# Designing a minibinder against a Variovorax FHA domain-containing protein

The target is an FHA domain-containing protein from Variovorax.

Target sequence: MHRLIVMTKSGTPRLIALQAGRTRIGRDANNAVVLDSVKVSRSHAEIDATRGAAVLVDLGSSNGTRVNGRKVRWQALKHRDLIALGDVELRFLADGSGRTDMATLSLAVDSRTGSLERAAFARVLTPGR

Starting binder: PTLEEVEGLYETHLKMKKLYLKMKEEGLENTKEFKEFSEMFIDFTQYMLDQMIAYKEQARRNQ

Predicted complex (target, then binder):
């Protein structure tokens, strides 16, 4: 099942399971995914997963729809694609491609984030301290 | 997972988010370093959210 992460500036991000079919995204409360931002149109975009693959479609939004920094009318989504609707960022998670070994992830974080983040990962991966 | 483990994941997520936003502010979005970090950040965030769900399900069943 495809999923979205709605990124937040503060607090916990939202994880949303995408149904097979069409998922409308926007500020209006009637959308399947409701985004609370004045920069998001009431009916902003739709993800069409009726054929298994996910296609993002802009629904005539005022501020546009971007994928990986590029403004699009539609885009076939790939795993980890960055979607921007106004000032709200989402990440697309493709079905069957989301698992990452924590040991692998810890090694990658060590190479990028330094010892403090490594210590936090080690606490998660190892029993007790 | 335990509550402590989930809390640790959340603390790490917040540190990664801070670095992610700082790199964007510094205009590093098109660098290889940012792209690699972004993939790691998203994978970690997905893992954290899956663990939060698992923790909540365990707590529900134990009640």
């Amino acid at each position: 099942m495809h999923r979205l992460i709605v990124m937040t500036k503060s607090g916990t991000p939202r994880l949303i399971a995408l149904q097979a079919g069409r998922t409308r995204i926007g500020r209006d409360a009637n959308n399947a995914v409701v985004l609370d931002s004045v920069k998001v149109s009431r009916s902003h975009a739709e993800i069409d997963a009726t054929r298994g693959a996910a296609v993002l479609v802009d629904l005539g939004s005022s501020n546009g729809t971007r994928v990986n920094g590029r403004k699009v009318r539609w885009q076939a989504l790939k795993h980890r694609d960055l979607i921007a609707l106004g000032d709200v960022e989402l990440r697309f998670l493709a079905d069957g491609s989301g698992r990452t070994d924590m040991a692998t992830l810890s090694l990658a974080v060590d190479s990028r984030t330094g010892s403090l983040e490594r210590a936090a990962f080690a606490r998660v991966l190892t029993p007790g301290r | 997972p335990t509550l402590e483990e989930v809390e640790g994941l959340y603390e790490t997520h917040l540190k990664m988010k801070k670095l992610y936003l700082k790199m964007k502010e510094e205009g590093l979005e098109n660098t290889k370093e940012f792209k690699e970090f972004s993939e790691m950040f998203i994978d970690f965030t997905q893992y954290m959210l899956d663990q939060m769900i698992a923790y909540k399900e365990q707590a529900r069943r134990n009640q």

All structures and binding outcomes here are computed predictions, and none comes from an assay.

## Variant 1: H13→F and I42→L

Binder H13, in the first helix, rests against target P13, while I42, in the second, touches target M7 and R91. The double mutant outperforms the starting design in silico and becomes the incumbent.

F13 keeps the proline contact and adds target M7, L42 lies against target R80, R91 and L93, and binder S38 gains a hydrogen bond to R91. Better nonpolar packing is a plausible cause, but neither mutation can be credited alone.

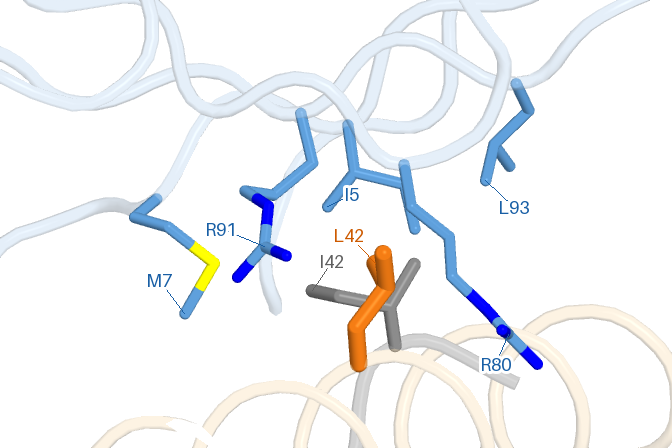
I42→L near target M7, R80, R91 and L93, with the old side chain gray, the new one orange and target residues blue. These views use one predicted model apiece and draw its polar contacts as dashes; the description keeps to bonds found in a majority of the models.

## Variant 2: K24→Y

Binder K24, in the first helix, forms a salt bridge with target E89. With tyrosine there, predicted affinity is far lower.

No reliable binding pose emerges. Tyrosine cannot supply a positive charge, which suggests that the ion pair helps position this helix.

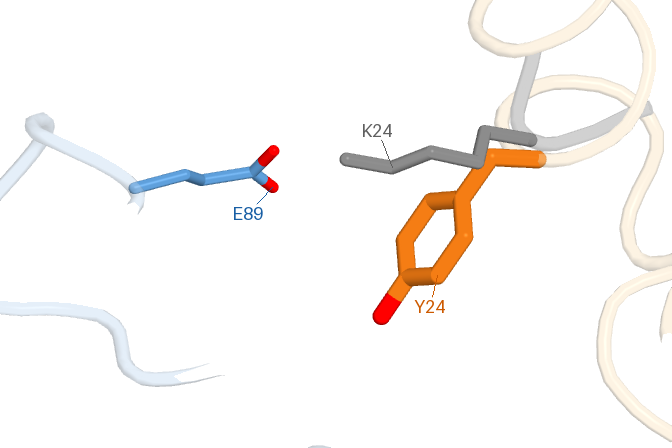
K24→Y beside target E89.

## Variant 3: D43→S

Binder D43, midway along the second helix, pairs with target R80. The serine variant ranks far below the incumbent.

Its placement on the target is uncertain. A short, neutral side chain is probably a poor substitute for a carboxylate facing arginine.

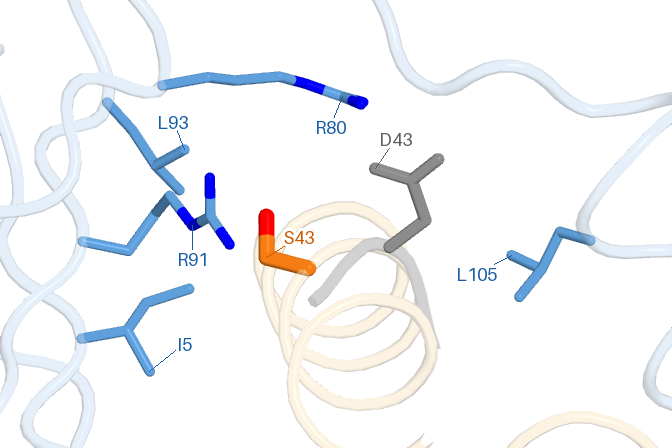
D43→S with target R80, R91 and L93.

## Variant 4: D43→R

The same aspartate, the partner of target R80, now becomes arginine. This variant underperforms heavily in silico.

It has no dependable pose. Repulsion may contribute, but since serine also fares badly, the simplest shared explanation is the missing negative charge.

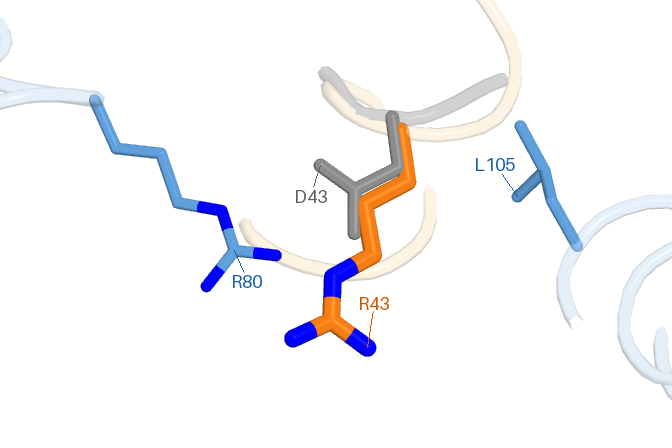
D43→R, laid onto the incumbent's pose, near target R80 and L105.

## Variant 5: S38→A and L42→D

Binder S38 hydrogen-bonds to target R91, and L42 contacts target R80, R91 and L93. Predicted affinity drops sharply.

The binder finds no convincing position. Aspartate might seem suited to the arginines, but leucine probably covers their nonpolar stems, where burying a charge is costly. Losing the serine hydroxyl could also matter.

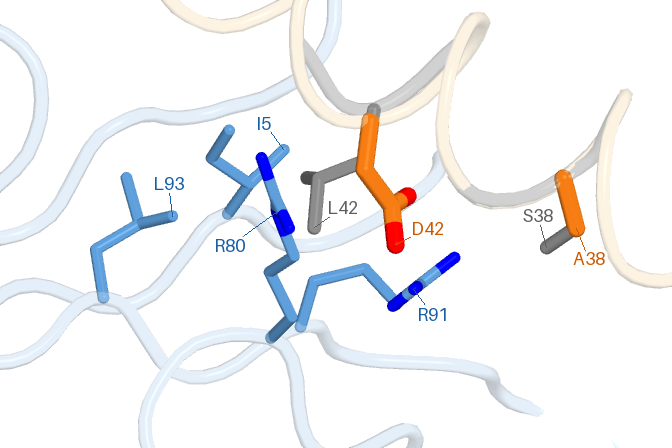
L42→D and S38→A, laid onto the incumbent's pose, near target R80, R91 and L93.

## Variant 6: Q46→E

Binder Q46, in the second helix, leans on target L93. The glutamate variant ranks about level with the incumbent, which stays.

In a shifted pose, E46 touches target I5 and L93 and forms salt bridges with R80 and R91. Meanwhile, binder E39 loses its bridge to R80 and S38 its hydrogen bond to R91, so gains and losses may cancel.

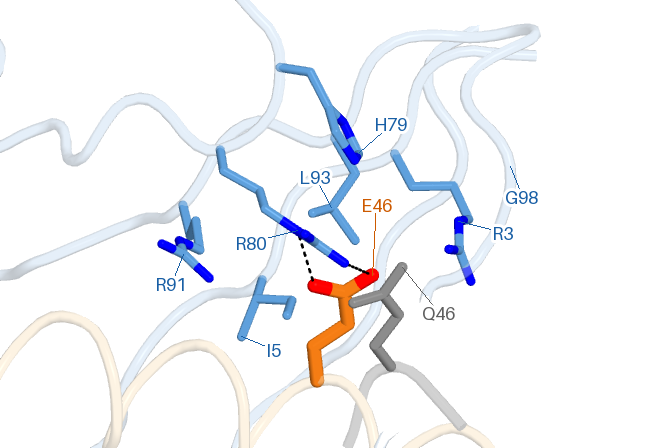
Q46→E among target I5, R80, R91 and L93.

## Variant 7: L19→R and L42→K

Binder L19, in the first helix, has no lasting target contact, whereas L42 sits against target R80, R91 and L93. The pair ranks far lower.

No trustworthy complex is predicted. Lysine beside arginines is a likely liability, although the mutation at 19 may share the blame.

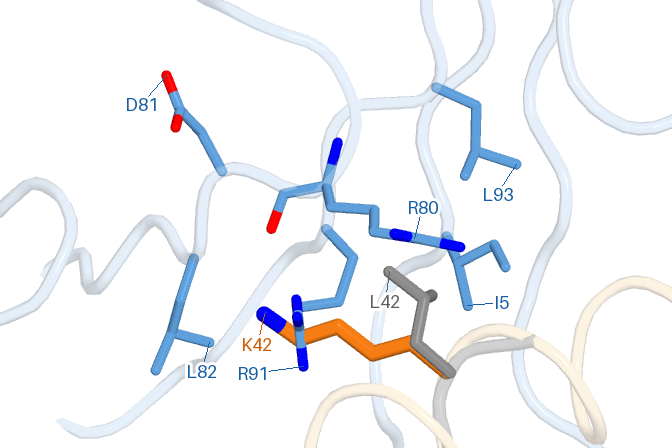
L42→K, laid onto the incumbent's pose, near target R80, L82, R91 and L93.

## Variant 8: E39→H and F44→Y

Binder E39 lies against target R80 and forms a salt bridge with it; F44, also in the second helix, makes no consistent contact. The variant underperforms by a wide margin in silico.

Its pose is unresolved. The histidine ring may fit poorly beside R80, or the tyrosine hydroxyl may disturb packing, and the two effects cannot be separated.

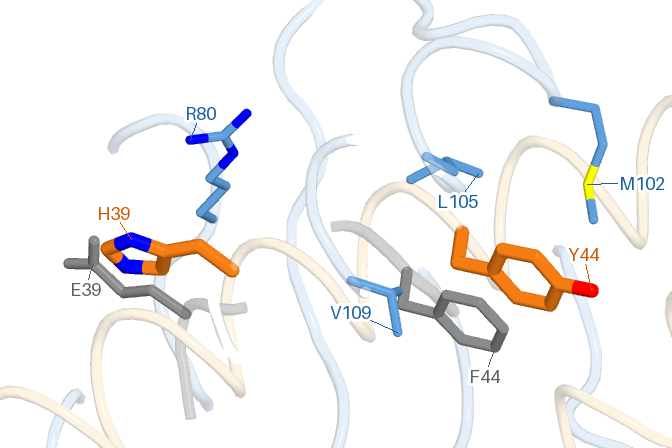
F44→Y and E39→H with target R80, M102, L105 and V109.

## Variant 9: L19→E

Binder L19, which does not steadily touch the target, is now mutated alone. Predicted affinity is much lower.

The pose moves, E19 pairs with target R112, and binder L9, M16 and F37 pick up contacts with target V124, V109 and R112, respectively. These gains do not explain the result. Perhaps leucine supports the binder's own fold, which would also fit the variant carrying arginine here.

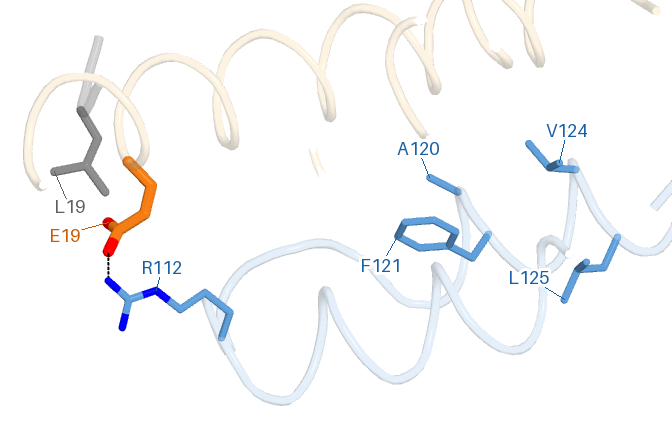
L19→E near target R112, F121 and V124.

## Variant 10: E39→D

Binder E39, ion-paired with target R80, is shortened by a methylene group. The variant ranks higher and becomes the incumbent.

D39 still touches target R80, but its salt bridge is now to R91. Binder Q46 gains a hydrogen bond to target R3, and D50 a salt bridge to target R99. The shorter side chain may let the helix settle more comfortably.

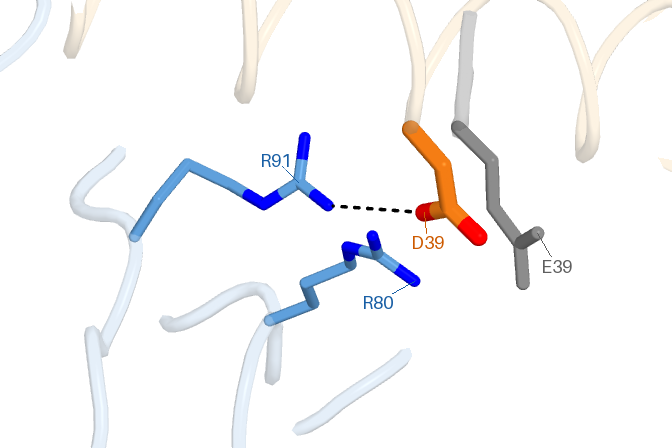
E39→D beside target R80 and R91.

## Variant 11: D50→W

Binder D50, farther along the second helix, forms salt bridges with target R3 and R99. The tryptophan variant underperforms in silico.

W50 lies against target R3 and L15, and the pose shifts. The added nonpolar contact apparently does not repay the lost ion pairs.

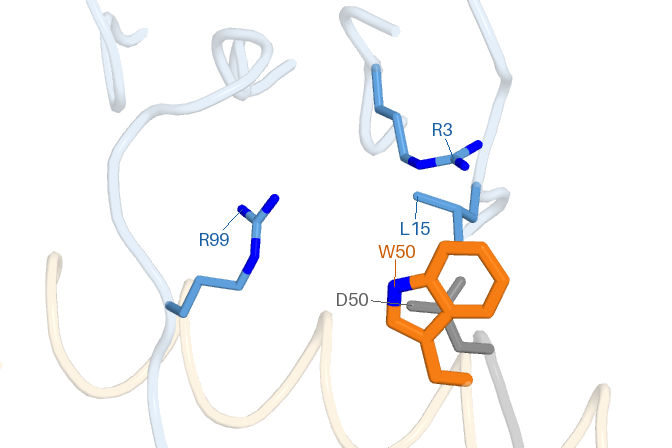
D50→W with target R3, L15 and R99.

## Variant 12: L49→I

Binder L49, in the second helix, covers target I5, P13 and L15. Predicted affinity is lower with isoleucine.

I49 touches the same residues, so the contacts offer no explanation. Branching next to the backbone may suit the helix or the patch less well.

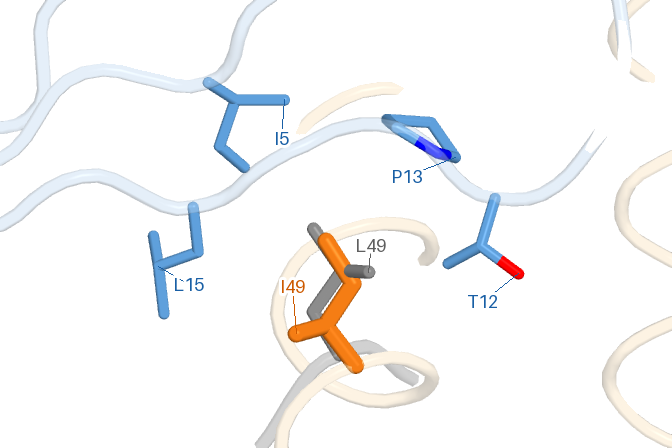
L49→I against target I5, P13 and L15.

## Variant 13: L28→V

Binder L28 sits in the loop between the helices, without a persistent target contact. The ranking is essentially unchanged, and leucine is kept.

V28 makes no regular contact either, which likely explains the tolerance.

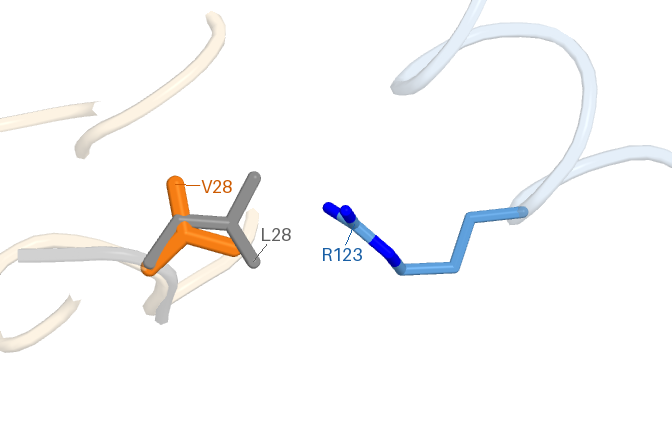
L28→V with target R123.

## Variant 14: E26→L and F41→M

Binder E26, late in the first helix, has no stable target partner, while F41, in the second, rests on target M7. The variant performs much like the incumbent in silico and is not adopted.

L26 also lacks a partner, and M41 only grazes M7. The phenylalanine contact may be modest in value, unless the other mutation compensates.

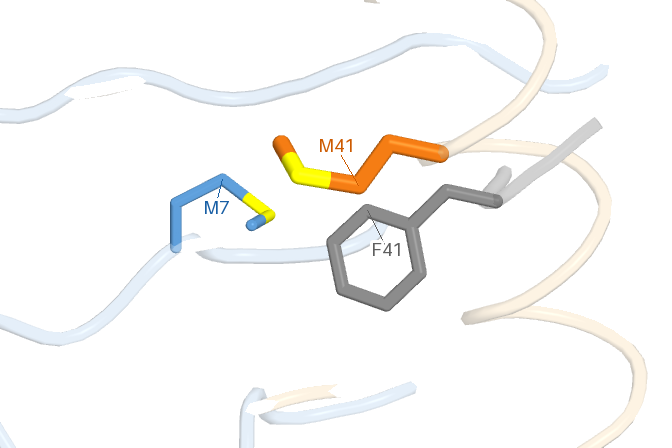
F41→M beside target M7.

## Variant 15: D39→N

Binder D39 touches target R80 and forms a salt bridge with R91. Predicted affinity is about the same with asparagine, so aspartate remains.

N39 keeps the R80 contact and hydrogen-bonds to R91, although binder Q46 loses its hydrogen bond to target R3. Short length and polarity appear to matter more here than charge.

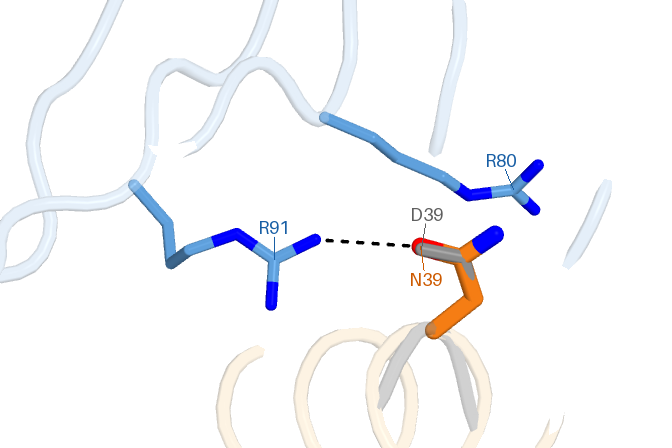
D39→N beside target R80 and R91, with the old binder laid onto the new pose.

## Variant 16: L42→W

Binder L42 contacts target R80, R91 and L93. The tryptophan variant ranks far higher and takes over as the incumbent.

The pose shifts, and W42 lies against target I5, M7, L82, E89, L90 and R91. Binder D39 gains a salt bridge to target R80, and K17 and Y20 press against target M7 and E89, respectively. The S38 hydrogen bond to target R91 is lost. The broad indole ring probably covers a largely nonpolar patch that leucine only partly fills, consistent with the poor showing of both variants carrying a charge here.

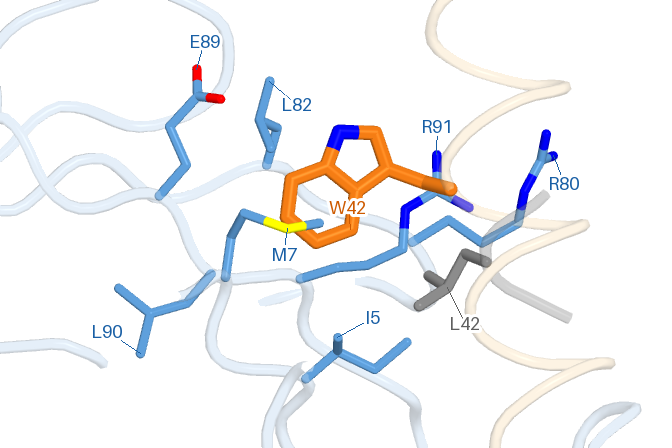
L42→W among target I5, M7, L82, E89, L90 and R91.

## Variant 17: T12→I and A59→V

Neither binder T12, in the first helix, nor A59, near the C-terminus, holds a contact with the target. The variant ties with the incumbent in silico, and both mutations are dropped.

The pose moves and I12 reaches target V109, while V59 remains without a partner. The new contact may be too peripheral to matter.

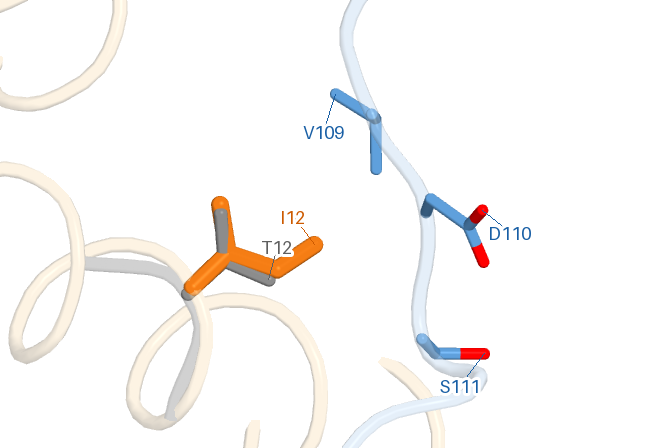
T12→I near target V109, D110 and S111, with the old binder laid onto the new pose.

## Variant 18: E7→I

Binder E7, early in the first helix, lies clear of the target. Predicted affinity hardly changes, and the incumbent stands.

Despite a shift in pose, I7 finds no partner, so its hydrophobic surface presumably adds nothing to the interface.

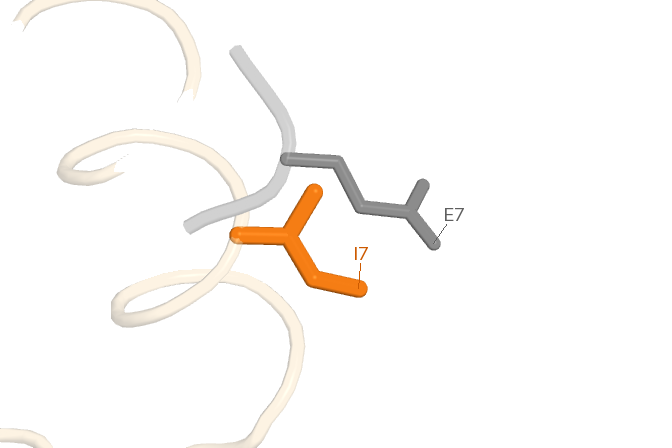
E7→I, with no target residue close enough to be drawn.

## Variant 19: K15→R

Binder K15, in the first helix, has no regular target contact. The arginine variant ranks about the same and is not carried forward.

In a shifted pose, R15 just brushes target E117, probably too lightly to help.

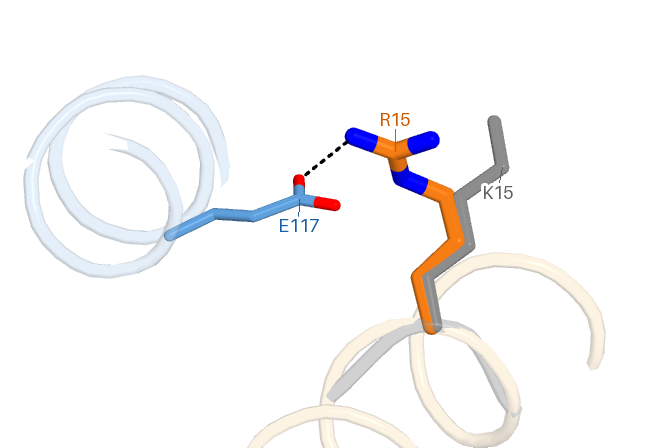
K15→R near target E117, with the old binder laid onto the new pose.

## What the target wants from a binder

The best design is variant 16, which differs from the start by H13→F, E39→D and I42→W. It ranks far above the starting binder, and its interface is predicted with confidence.

Final binder: PTLEEVEGLYETFLKMKKLYLKMKEEGLENTKEFKEFSDMFWDFTQYMLDQMIAYKEQARRNQ

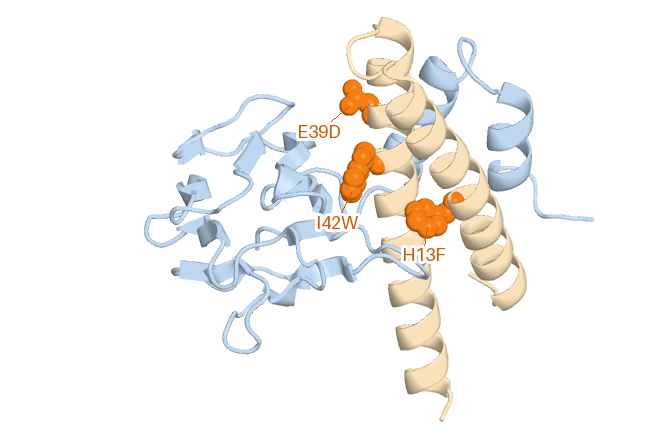
The final complex, with the target pale blue, the binder pale orange and the side chains that differ from the start as orange spheres.

The predictions favor a nonpolar center with charged partners around it. Binder position 42 does best with a large aromatic side chain, tryptophan, over the target strands bearing I5, M7, L82 and L90. Leucine is preferred to isoleucine at 49, against target I5, P13 and L15. Binder F13 covers target M7 and P13, though its benefit is seen only alongside another mutation.

Around this center, the predictions favor aspartate at binder position 43, facing target R80 and R91, and at 50, facing target R3. Position 39 suits a short polar residue, either aspartate or asparagine. On the first helix, lysine at 24 complements target E89.

The changes to avoid, by these predictions, are removing the charges at 24, 43 or 50, putting glutamate at 19, and probably placing a charge of either sign at 42. Additional salt bridges do not by themselves raise predicted affinity, and mutations at peripheral binder positions such as 7, 15 and 28 make little difference.